Interviewer: The target is a thioesterase from Pseudomonadota, with this sequence: MAGLRIYETAILPEWIDYNGHLRDAYYTLIVSLASDALMDRLHLDAAYRKRTSCTLYTVEMHIHYLDEVKATDTALVGVRIVGADHKRIHAAFEILRAGHTGAAAVAEVMLLHVRQQGETAASVPFPPEVQAAIAQLEAETAGLSAAGPPSRRLELSSAPRSS

The starting antibody Fv is: VH: QVQLQQSGAELARPGASVKLSCKATGYTFTDSDIQWVKQRPGQGMEWIGAILIYFDITRYTQKFKGKATLTADKSSSTAFMQLRSLASEDSAVYYCARRNKETPYVVLEYWGQGTTLTVSS VL: QAVVTQESALTTSPGETVTLTCRSSTGIPIFKLVVNWVQEKPDHLFTGLIGGLSNRVPGVPARFSGSLIGDKAALTITGAQTEDEAIYFCALLFSSYWVFGGGTKLTVL

A model of the two together, with the target as the first chain:
Amino acid sequence: MAGLRIYETAILPEWIDYNGHLRDAYYTLIVSLASDALMDRLHLDAAYRKRTSCTLYTVEMHIHYLDEVKATDTALVGVRIVGADHKRIHAAFEILRAGHTGAAAVAEVMLLHVRQQGETAASVPFPPEVQAAIAQLEAETAGLSAAGPPSRRLELSSAPRSS
Amino acid sequence: QVQLQQSGAELARPGASVKLSCKATGYTFTDSDIQWVKQRPGQGMEWIGAILIYFDITRYTQKFKGKATLTADKSSSTAFMQLRSLASEDSAVYYCARRNKETPYVVLEYWGQGTTLTVSS
Amino acid sequence: QAVVTQESALTTSPGETVTLTCRSSTGIPIFKLVVNWVQEKPDHLFTGLIGGLSNRVPGVPARFSGSLIGDKAALTITGAQTEDEAIYFCALLFSSYWVFGGGTKLTVL
Repeated sequence: MAGLRIYETAILPEWIDYNGHLRDAYYTLIVSLASDALMDRLHLDAAYRKRTSCTLYTVEMHIHYLDEVKATDTALVGVRIVGADHKRIHAAFEILRAGHTGAAAVAEVMLLHVRQQGETAASVPFPPEVQAAIAQLEAETAGLSAAGPPSRRLELSSAPRSS
Repeated sequence: QVQLQQSGAELARPGASVKLSCKATGYTFTDSDIQWVKQRPGQGMEWIGAILIYFDITRYTQKFKGKATLTADKSSSTAFMQLRSLASEDSAVYYCARRNKETPYVVLEYWGQGTTLTVSS
Repeated sequence: QAVVTQESALTTSPGETVTLTCRSSTGIPIFKLVVNWVQEKPDHLFTGLIGGLSNRVPGVPARFSGSLIGDKAALTITGAQTEDEAIYFCALLFSSYWVFGGGTKLTVL
């Protein structure tokens, strides 16, 4: 993986299932927390949200579970910008376990810039400073191959998952 | 404020055992692990092991298996390290440390003041 | 067991930029490890400087930065000051255990 290390965490007790492994929902929580860290890196932080009433909505996520994560592990999250337009960011995340060579999970996320007004929200373009930050991060994470399988429609006729 | 208060200096004879303490304040004790580190002059820093308080899971380097035993008392928010069969090479300063919990990165931010152990015949 | 290697000593002058490095003996790329930099000053005063790979601990001067250079972790002091004379340890987290480097003694003359 060659991306920006954006987030890392110990595995919290409440995240562990009855088999002693990180529960599937908490892989997505880790991706969500990494998305918050990405927003801070892009100047889409709490001050920005308060000043502008703008934020990022996650509108789609695809995740592949590749390996187990245990209570003794430390999760590391890398991110790259796959692409962006005037109001959206396509980001790829990789969850690693410190000291392991393979990814434990990979995820792709589509993030939409919205302005919130009362009970409604509408998509709006990124301001120029944020567009520049996104472009810079995309350049810093460029040239990376995708980690893990591509997103596709689920079906039963496929070959067995790798373990 | 997060603080790790270690027990005072110890003087022991070869073959004895000693139990060092590390009292944690300023956070929920069970939410983090406690690391133990040995420092001897000219020997640098050696990681001894850790205790994951919530799970009561311990880890040790091979060198310290059988030498060190890590425990914790949740009611007093205190971690302990017992060193057995003391020898002169066990004379050192021993530190406890823990990771931060409030940031998107892992760092051994908080260190105890150290406990000096002297083993003399 | 993994070995973490640092320069034993470096000398710099006030205002100069100096870079300390840290490498692992294992085949695991350093960007797949947690990297910490810790400063030791006289009387066993330990101060965490950098967590993760590049995250400054709050209160650490901006002249300290962490990065990767090739297969090594790096601590760069841009515009060294006389109070930066200290021993700097690299600590790497492998799964559930930490390994410390031997420390780099930085002299500022």

Designer: All structures and outcomes here are computed predictions, not measurements, and real binding may differ.

Interviewer: Numbering sequentially along each chain, with H: for heavy, L: for light and no prefix for the target, what does L:L33→Y do?

Designer: Predicted affinity decreases sharply. In the starting design, this CDR-L1 leucine forms a hydrogen bond to R5 through its backbone. With tyrosine, the model cannot place the antibody reliably, so there are no new contacts to interpret. The ring may be too bulky for the site.

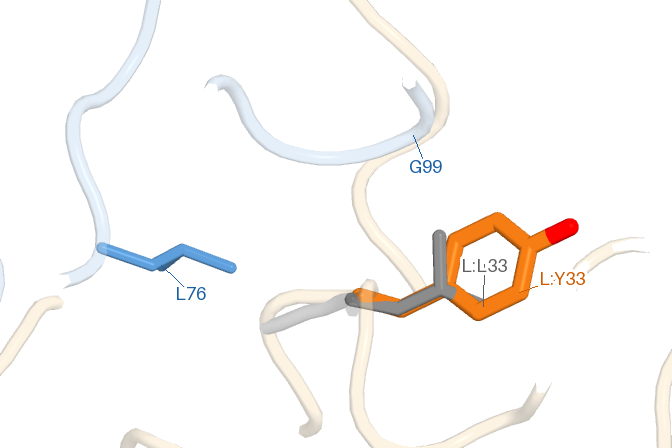
The site of L:L33→Y with target L76 and G99, showing the old side chain in gray, the new one in orange and target residues in blue. Here and below, any dashes link polar atoms that lie close in one sampled model; only those that persist from model to model count as bonds in the text.

Interviewer: What about H:I57→L, in CDR-H2?

Designer: That variant is predicted to bind worse than the start. Isoleucine rests against T72, whereas leucine makes no consistent contact with the target. The two are the same size, but isoleucine branches closer to the backbone, and that shape probably suits the contact better.

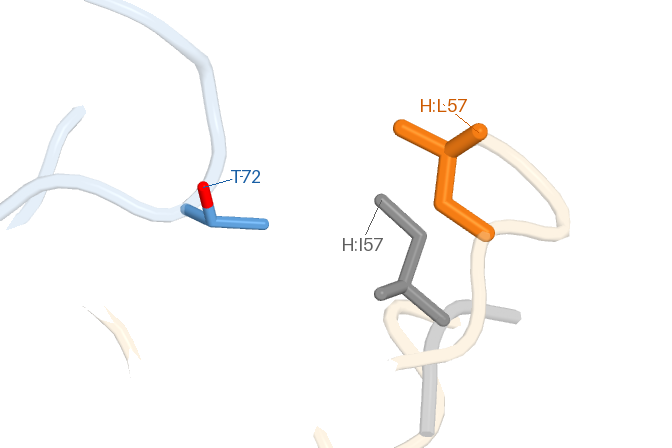
H:I57→L beside target T72.

Interviewer: And L:L33→W?

Designer: Predicted affinity falls far below that of the start. As with tyrosine, no dependable binding arrangement emerges in place of the one with the backbone bond to R5. Tryptophan is larger still, which fits the idea of limited room.

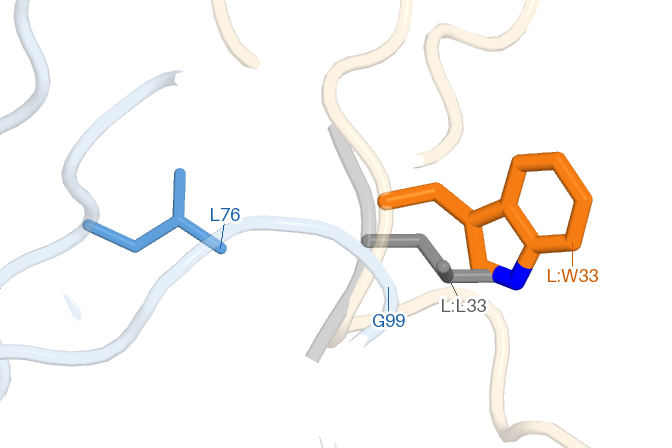
L:L33→W with target L76 and G99.

Interviewer: How does H:Y54→K fare?

Designer: It is predicted to bind much worse. The CDR-H2 tyrosine lies against P13, and aromatic faces often pair well with proline rings. Lysine offers a flexible, charged chain instead. Losing that pairing is a plausible cause, though the complex is too uncertain to show it. The start remains the best design so far.

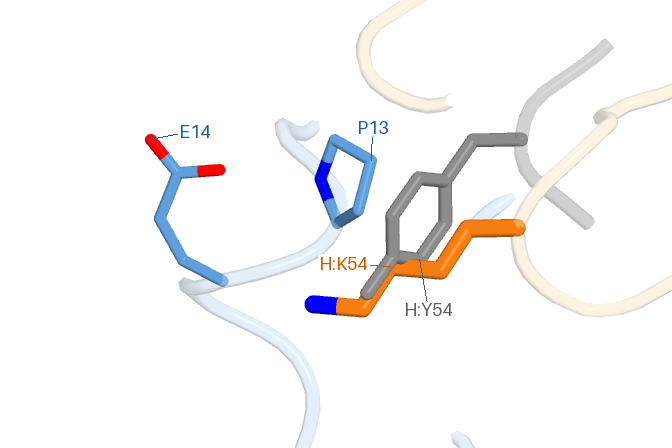
H:Y54→K near target P13 and E14.

Interviewer: In CDR-H3, what happens with H:Y105→S?

Designer: Predicted affinity increases, and this becomes the best design so far. Tyrosine sits against E8, which serine only grazes, and L:S96 loses its hold on T72. However, nearby H:T103 gains a hydrogen bond to Y7 and close contact with Y7 and T9. Removing the ring may let the loop settle better along this target strand.

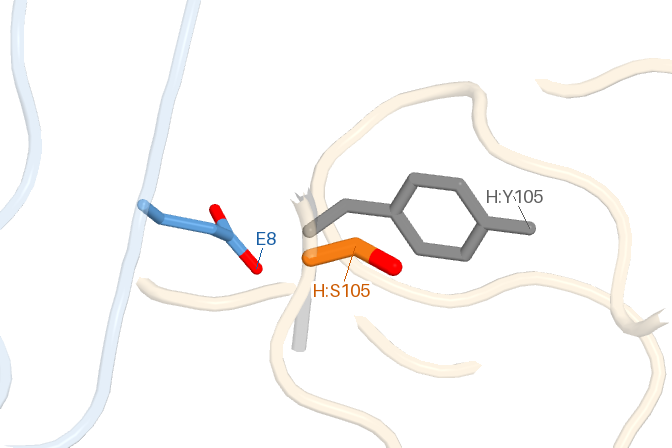
H:Y105→S next to target E8.

Interviewer: With that serine in place, what does L:F31→S do?

Designer: Predicted affinity is essentially unchanged, so the edit is not kept. The CDR-L1 phenylalanine touches A2, G3, R5 and L96. Serine gives up that packing but retains the backbone hydrogen bond to R5. The ring apparently contributes less than its reach suggests.

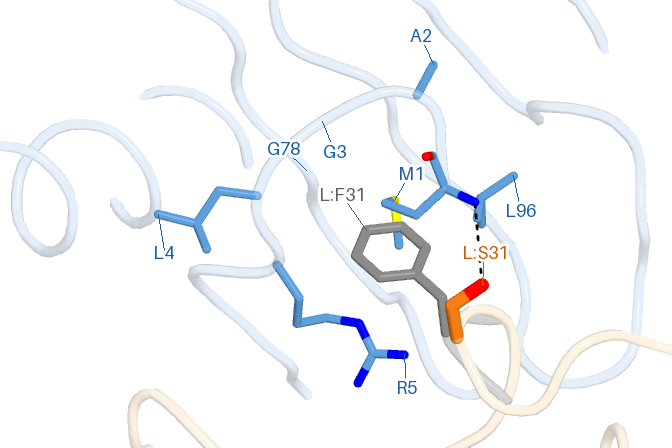
L:F31→S among target residues including A2, G3, R5 and L96.

Interviewer: What about L:S95→P, in CDR-L3?

Designer: This is predicted to bind worse than the best design so far. Serine makes a backbone-to-backbone hydrogen bond with A98. Proline leans on G99 and H100 instead, and L:V34 loses contact with E8. Proline has no backbone NH and restricts the loop's shape, either of which could cost the bond, and its new packing does not seem to compensate.

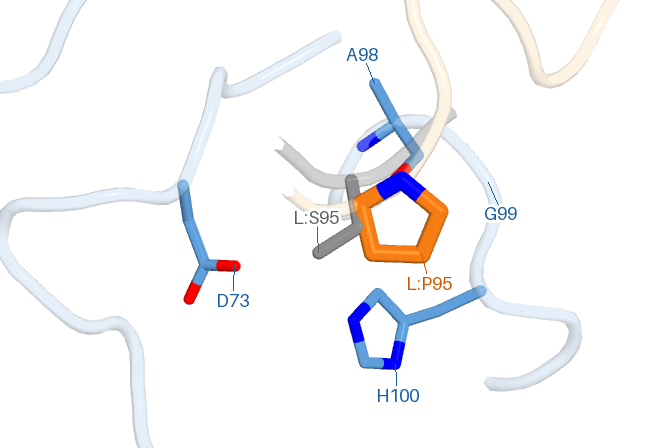
L:S95→P with target D73, A98, G99 and H100.

Interviewer: And L:L33→F?

Designer: Predicted affinity decreases, so leucine stays. Phenylalanine preserves the backbone bond to R5 and reaches G99, but L:I28 loses G99 and H:V106 loses T74. The ring seems to gain its contact by disturbing others. Together with tyrosine and tryptophan, it suggests that aromatic bulk fits poorly here.

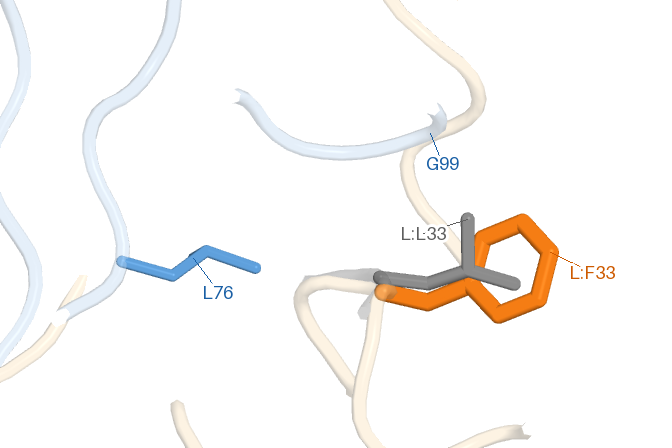
L:L33→F alongside target L76 and G99.

Interviewer: One position earlier, what does L:K32→N do?

Designer: The variant is predicted to bind better and takes over as the best design so far. Both residues pair their backbone with that of G99. Lysine also lies against T101 and bonds to its backbone, while asparagine bonds to the backbone of H100. In CDR-L2, L:L53 gains contact with R5. A short, neutral amide may suit this target loop better than a long, charged chain.

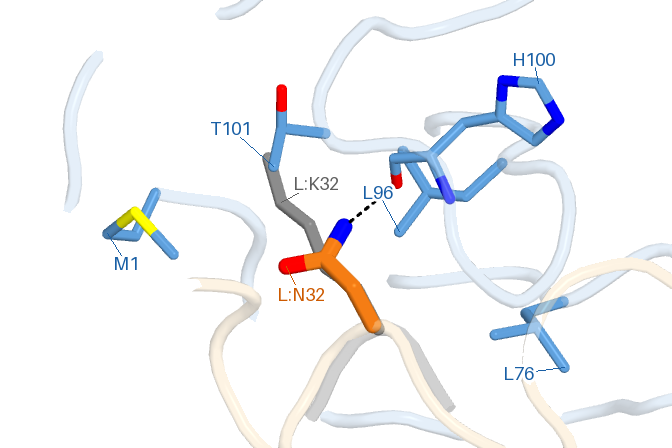
L:K32→N with target residues including L96, H100 and T101.

Interviewer: Building on that, how does H:K101→L do?

Designer: Predicted affinity stays about level, and the edit is dropped. The CDR-H3 lysine rests on L12, while leucine only skims A10 and L12. L:V34 shifts from E8 to T74, and the backbone bonds from H:P104 and H:V106 to E8 disappear. The contacts do not explain why these losses cost so little.

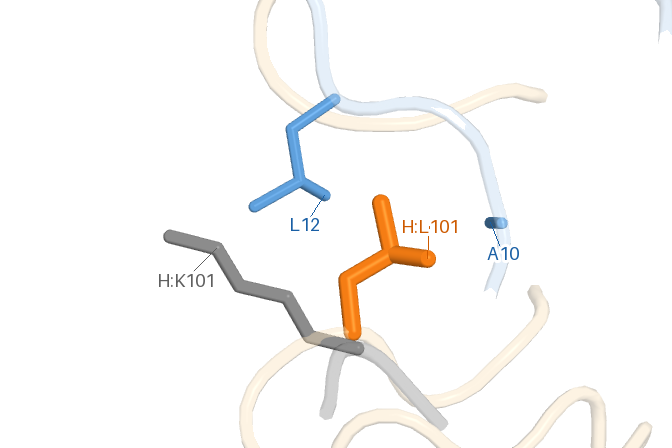
H:K101→L near target A10 and L12.

Interviewer: What about H:R99→A in the same loop?

Designer: There is no real change in predicted affinity, and arginine is retained. At this stage it only brushes A10 and T74, and alanine has no lasting contact. H:K101 moves from L12 to A10, L:V34 picks up T74, and H:V106 loses its packing against E8 and T9. The arginine seems to contribute little in this setting.

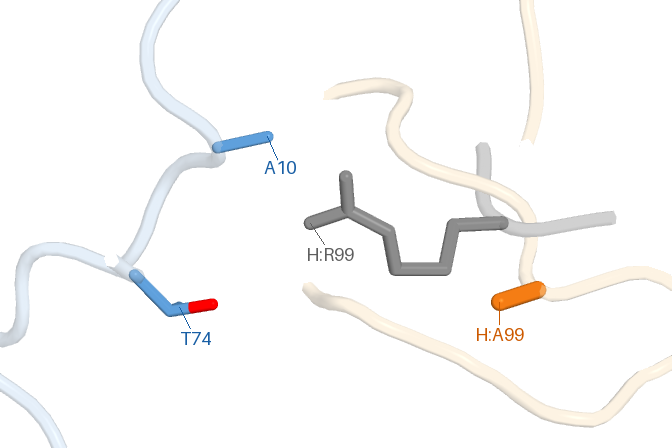
H:R99→A with target A10 and T74.

Interviewer: And H:S105→K?

Designer: It is predicted to bind about as well, so serine stays. Lysine might be expected to form a salt bridge with E8, but like serine it hardly reaches it. H:P104 switches its backbone partner from E8 to T9, and L:V34 loses E8. Since a long side chain is tolerated, the earlier gain probably comes from removing tyrosine rather than from smallness itself.

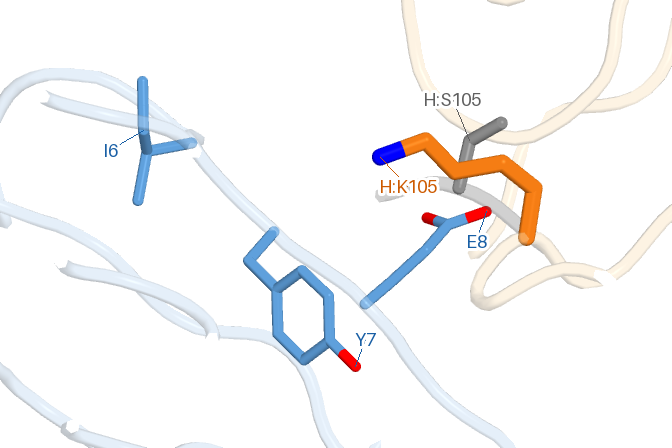
H:S105→K beside target I6, Y7 and E8.

Interviewer: What happens when L:L93→R and L:S96→D come together in CDR-L3?

Designer: Predicted affinity increases, and both edits enter the best design so far. Leucine's packing against T74 and A98 gives way to a hydrogen bond from arginine to the T72 backbone. Aspartate, like serine, is only in glancing contact with T72. H:R99 gains A10, H:K101 loses L12, and L:V34 trades E8 for T74. Arginine is a good donor for a backbone carbonyl, which may help, but neither edit appears alone, so the credit cannot be assigned.

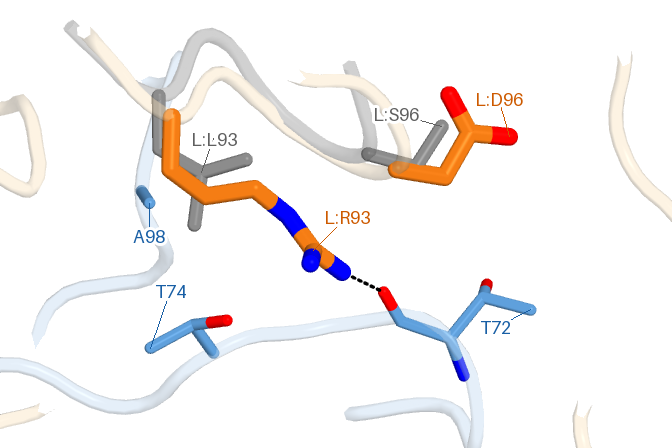
L:L93→R and L:S96→D with target T72, T74 and A98.

Interviewer: How about H:Y54→L together with H:P104→F?

Designer: The pair is predicted to bind worse, and neither edit is carried forward. Leucine still meets P13. In CDR-H3, phenylalanine keeps proline's contact with Y7 and adds A37, but lacks its backbone bond to E8. Meanwhile H:L52 slides from T72 to A71, H:T103 gains a backbone bond to Y7, and L:F94 reaches G99. The cost could come from the missing ring at P13, the lost E8 bond, or both.

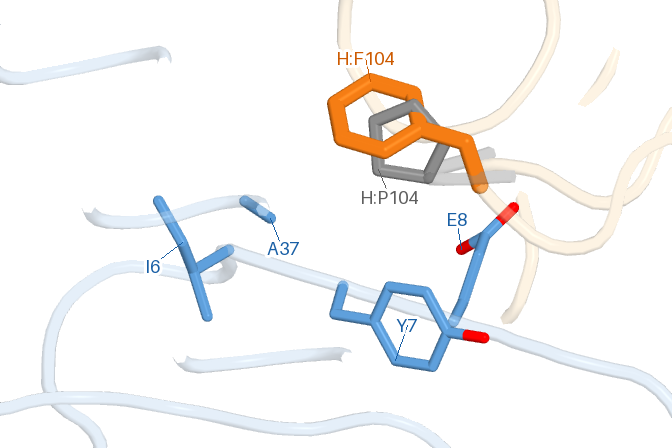
H:P104→F with target I6, Y7, E8 and A37.

Interviewer: And H:P104→Y on its own?

Designer: Predicted affinity increases, and the edit is kept. Tyrosine preserves both the Y7 contact and the backbone bond to E8. It also extends to a target helix, lying against D36, A37 and D40 and forming hydrogen bonds with D40 and the backbone of D36. L:F31 gains contact with M1 too. The hydroxyl probably anchors the ring at this acidic patch. Phenylalanine lacks that group, but it comes with a second edit, so the comparison is only suggestive.

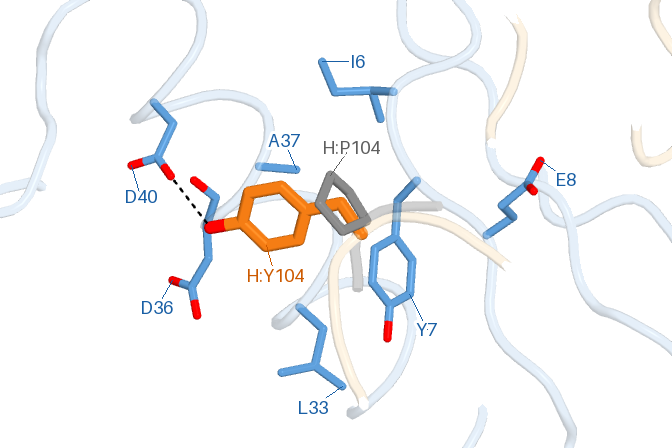
H:P104→Y with target residues including Y7, E8, D36, A37 and D40.

Interviewer: Which design is best overall?

Designer: The one combining H:P104→Y, H:Y105→S, L:K32→N, L:L93→R and L:S96→D. It is predicted to bind far better than the start, with a confidently modelled interface.

Its sequence is: VH: QVQLQQSGAELARPGASVKLSCKATGYTFTDSDIQWVKQRPGQGMEWIGAILIYFDITRYTQKFKGKATLTADKSSSTAFMQLRSLASEDSAVYYCARRNKETYSVVLEYWGQGTTLTVSS VL: QAVVTQESALTTSPGETVTLTCRSSTGIPIFNLVVNWVQEKPDHLFTGLIGGLSNRVPGVPARFSGSLIGDKAALTITGAQTEDEAIYFCALRFSDYWVFGGGTKLTVL

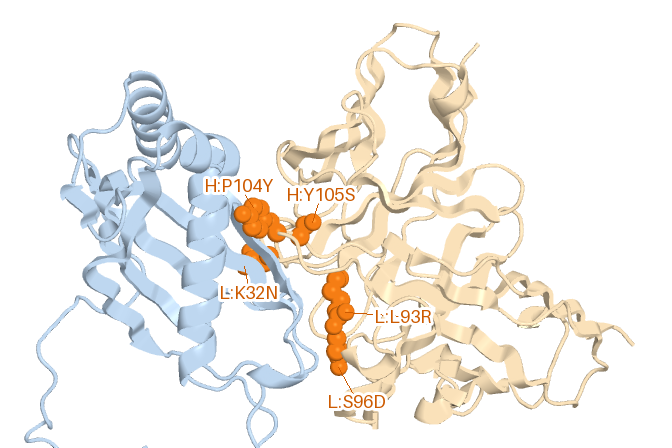
The whole final complex, with the target in pale blue, the binder in pale orange and side chains that differ from the start as orange spheres.

Interviewer: What does this target want from a binder?

Designer: The predictions favor hydrogen bonding along its strand from R5 to T9 and its loop from A98 to H100, largely through the binder's backbone. L:F31 and L:L33 hold R5, H:Y104 and H:V106 hold E8, L:S95 pairs with A98, and L:N32 with G99 and H100.

Among side chains, they favor tyrosine at H:104, reaching D36 and D40, a short amide at L:32, and leucine at L:33. Arginine at L:93 with aspartate at L:96 is favored as a pair. In CDR-H2, tyrosine at H:54 covers P13, beside H:F55 against P13, I16 and A71. Isoleucine is preferred to leucine at H:57, although its T72 contact is absent from the final model. L:31, H:99 and H:101 tolerate the replacements tried, and H:105 accepts serine or lysine.

The predictions argue against aromatic rings at L:33, lysine at H:54, proline at L:95 and tyrosine at H:105. Extra bulk seems to pay when it reaches new partners while leaving the existing contacts intact.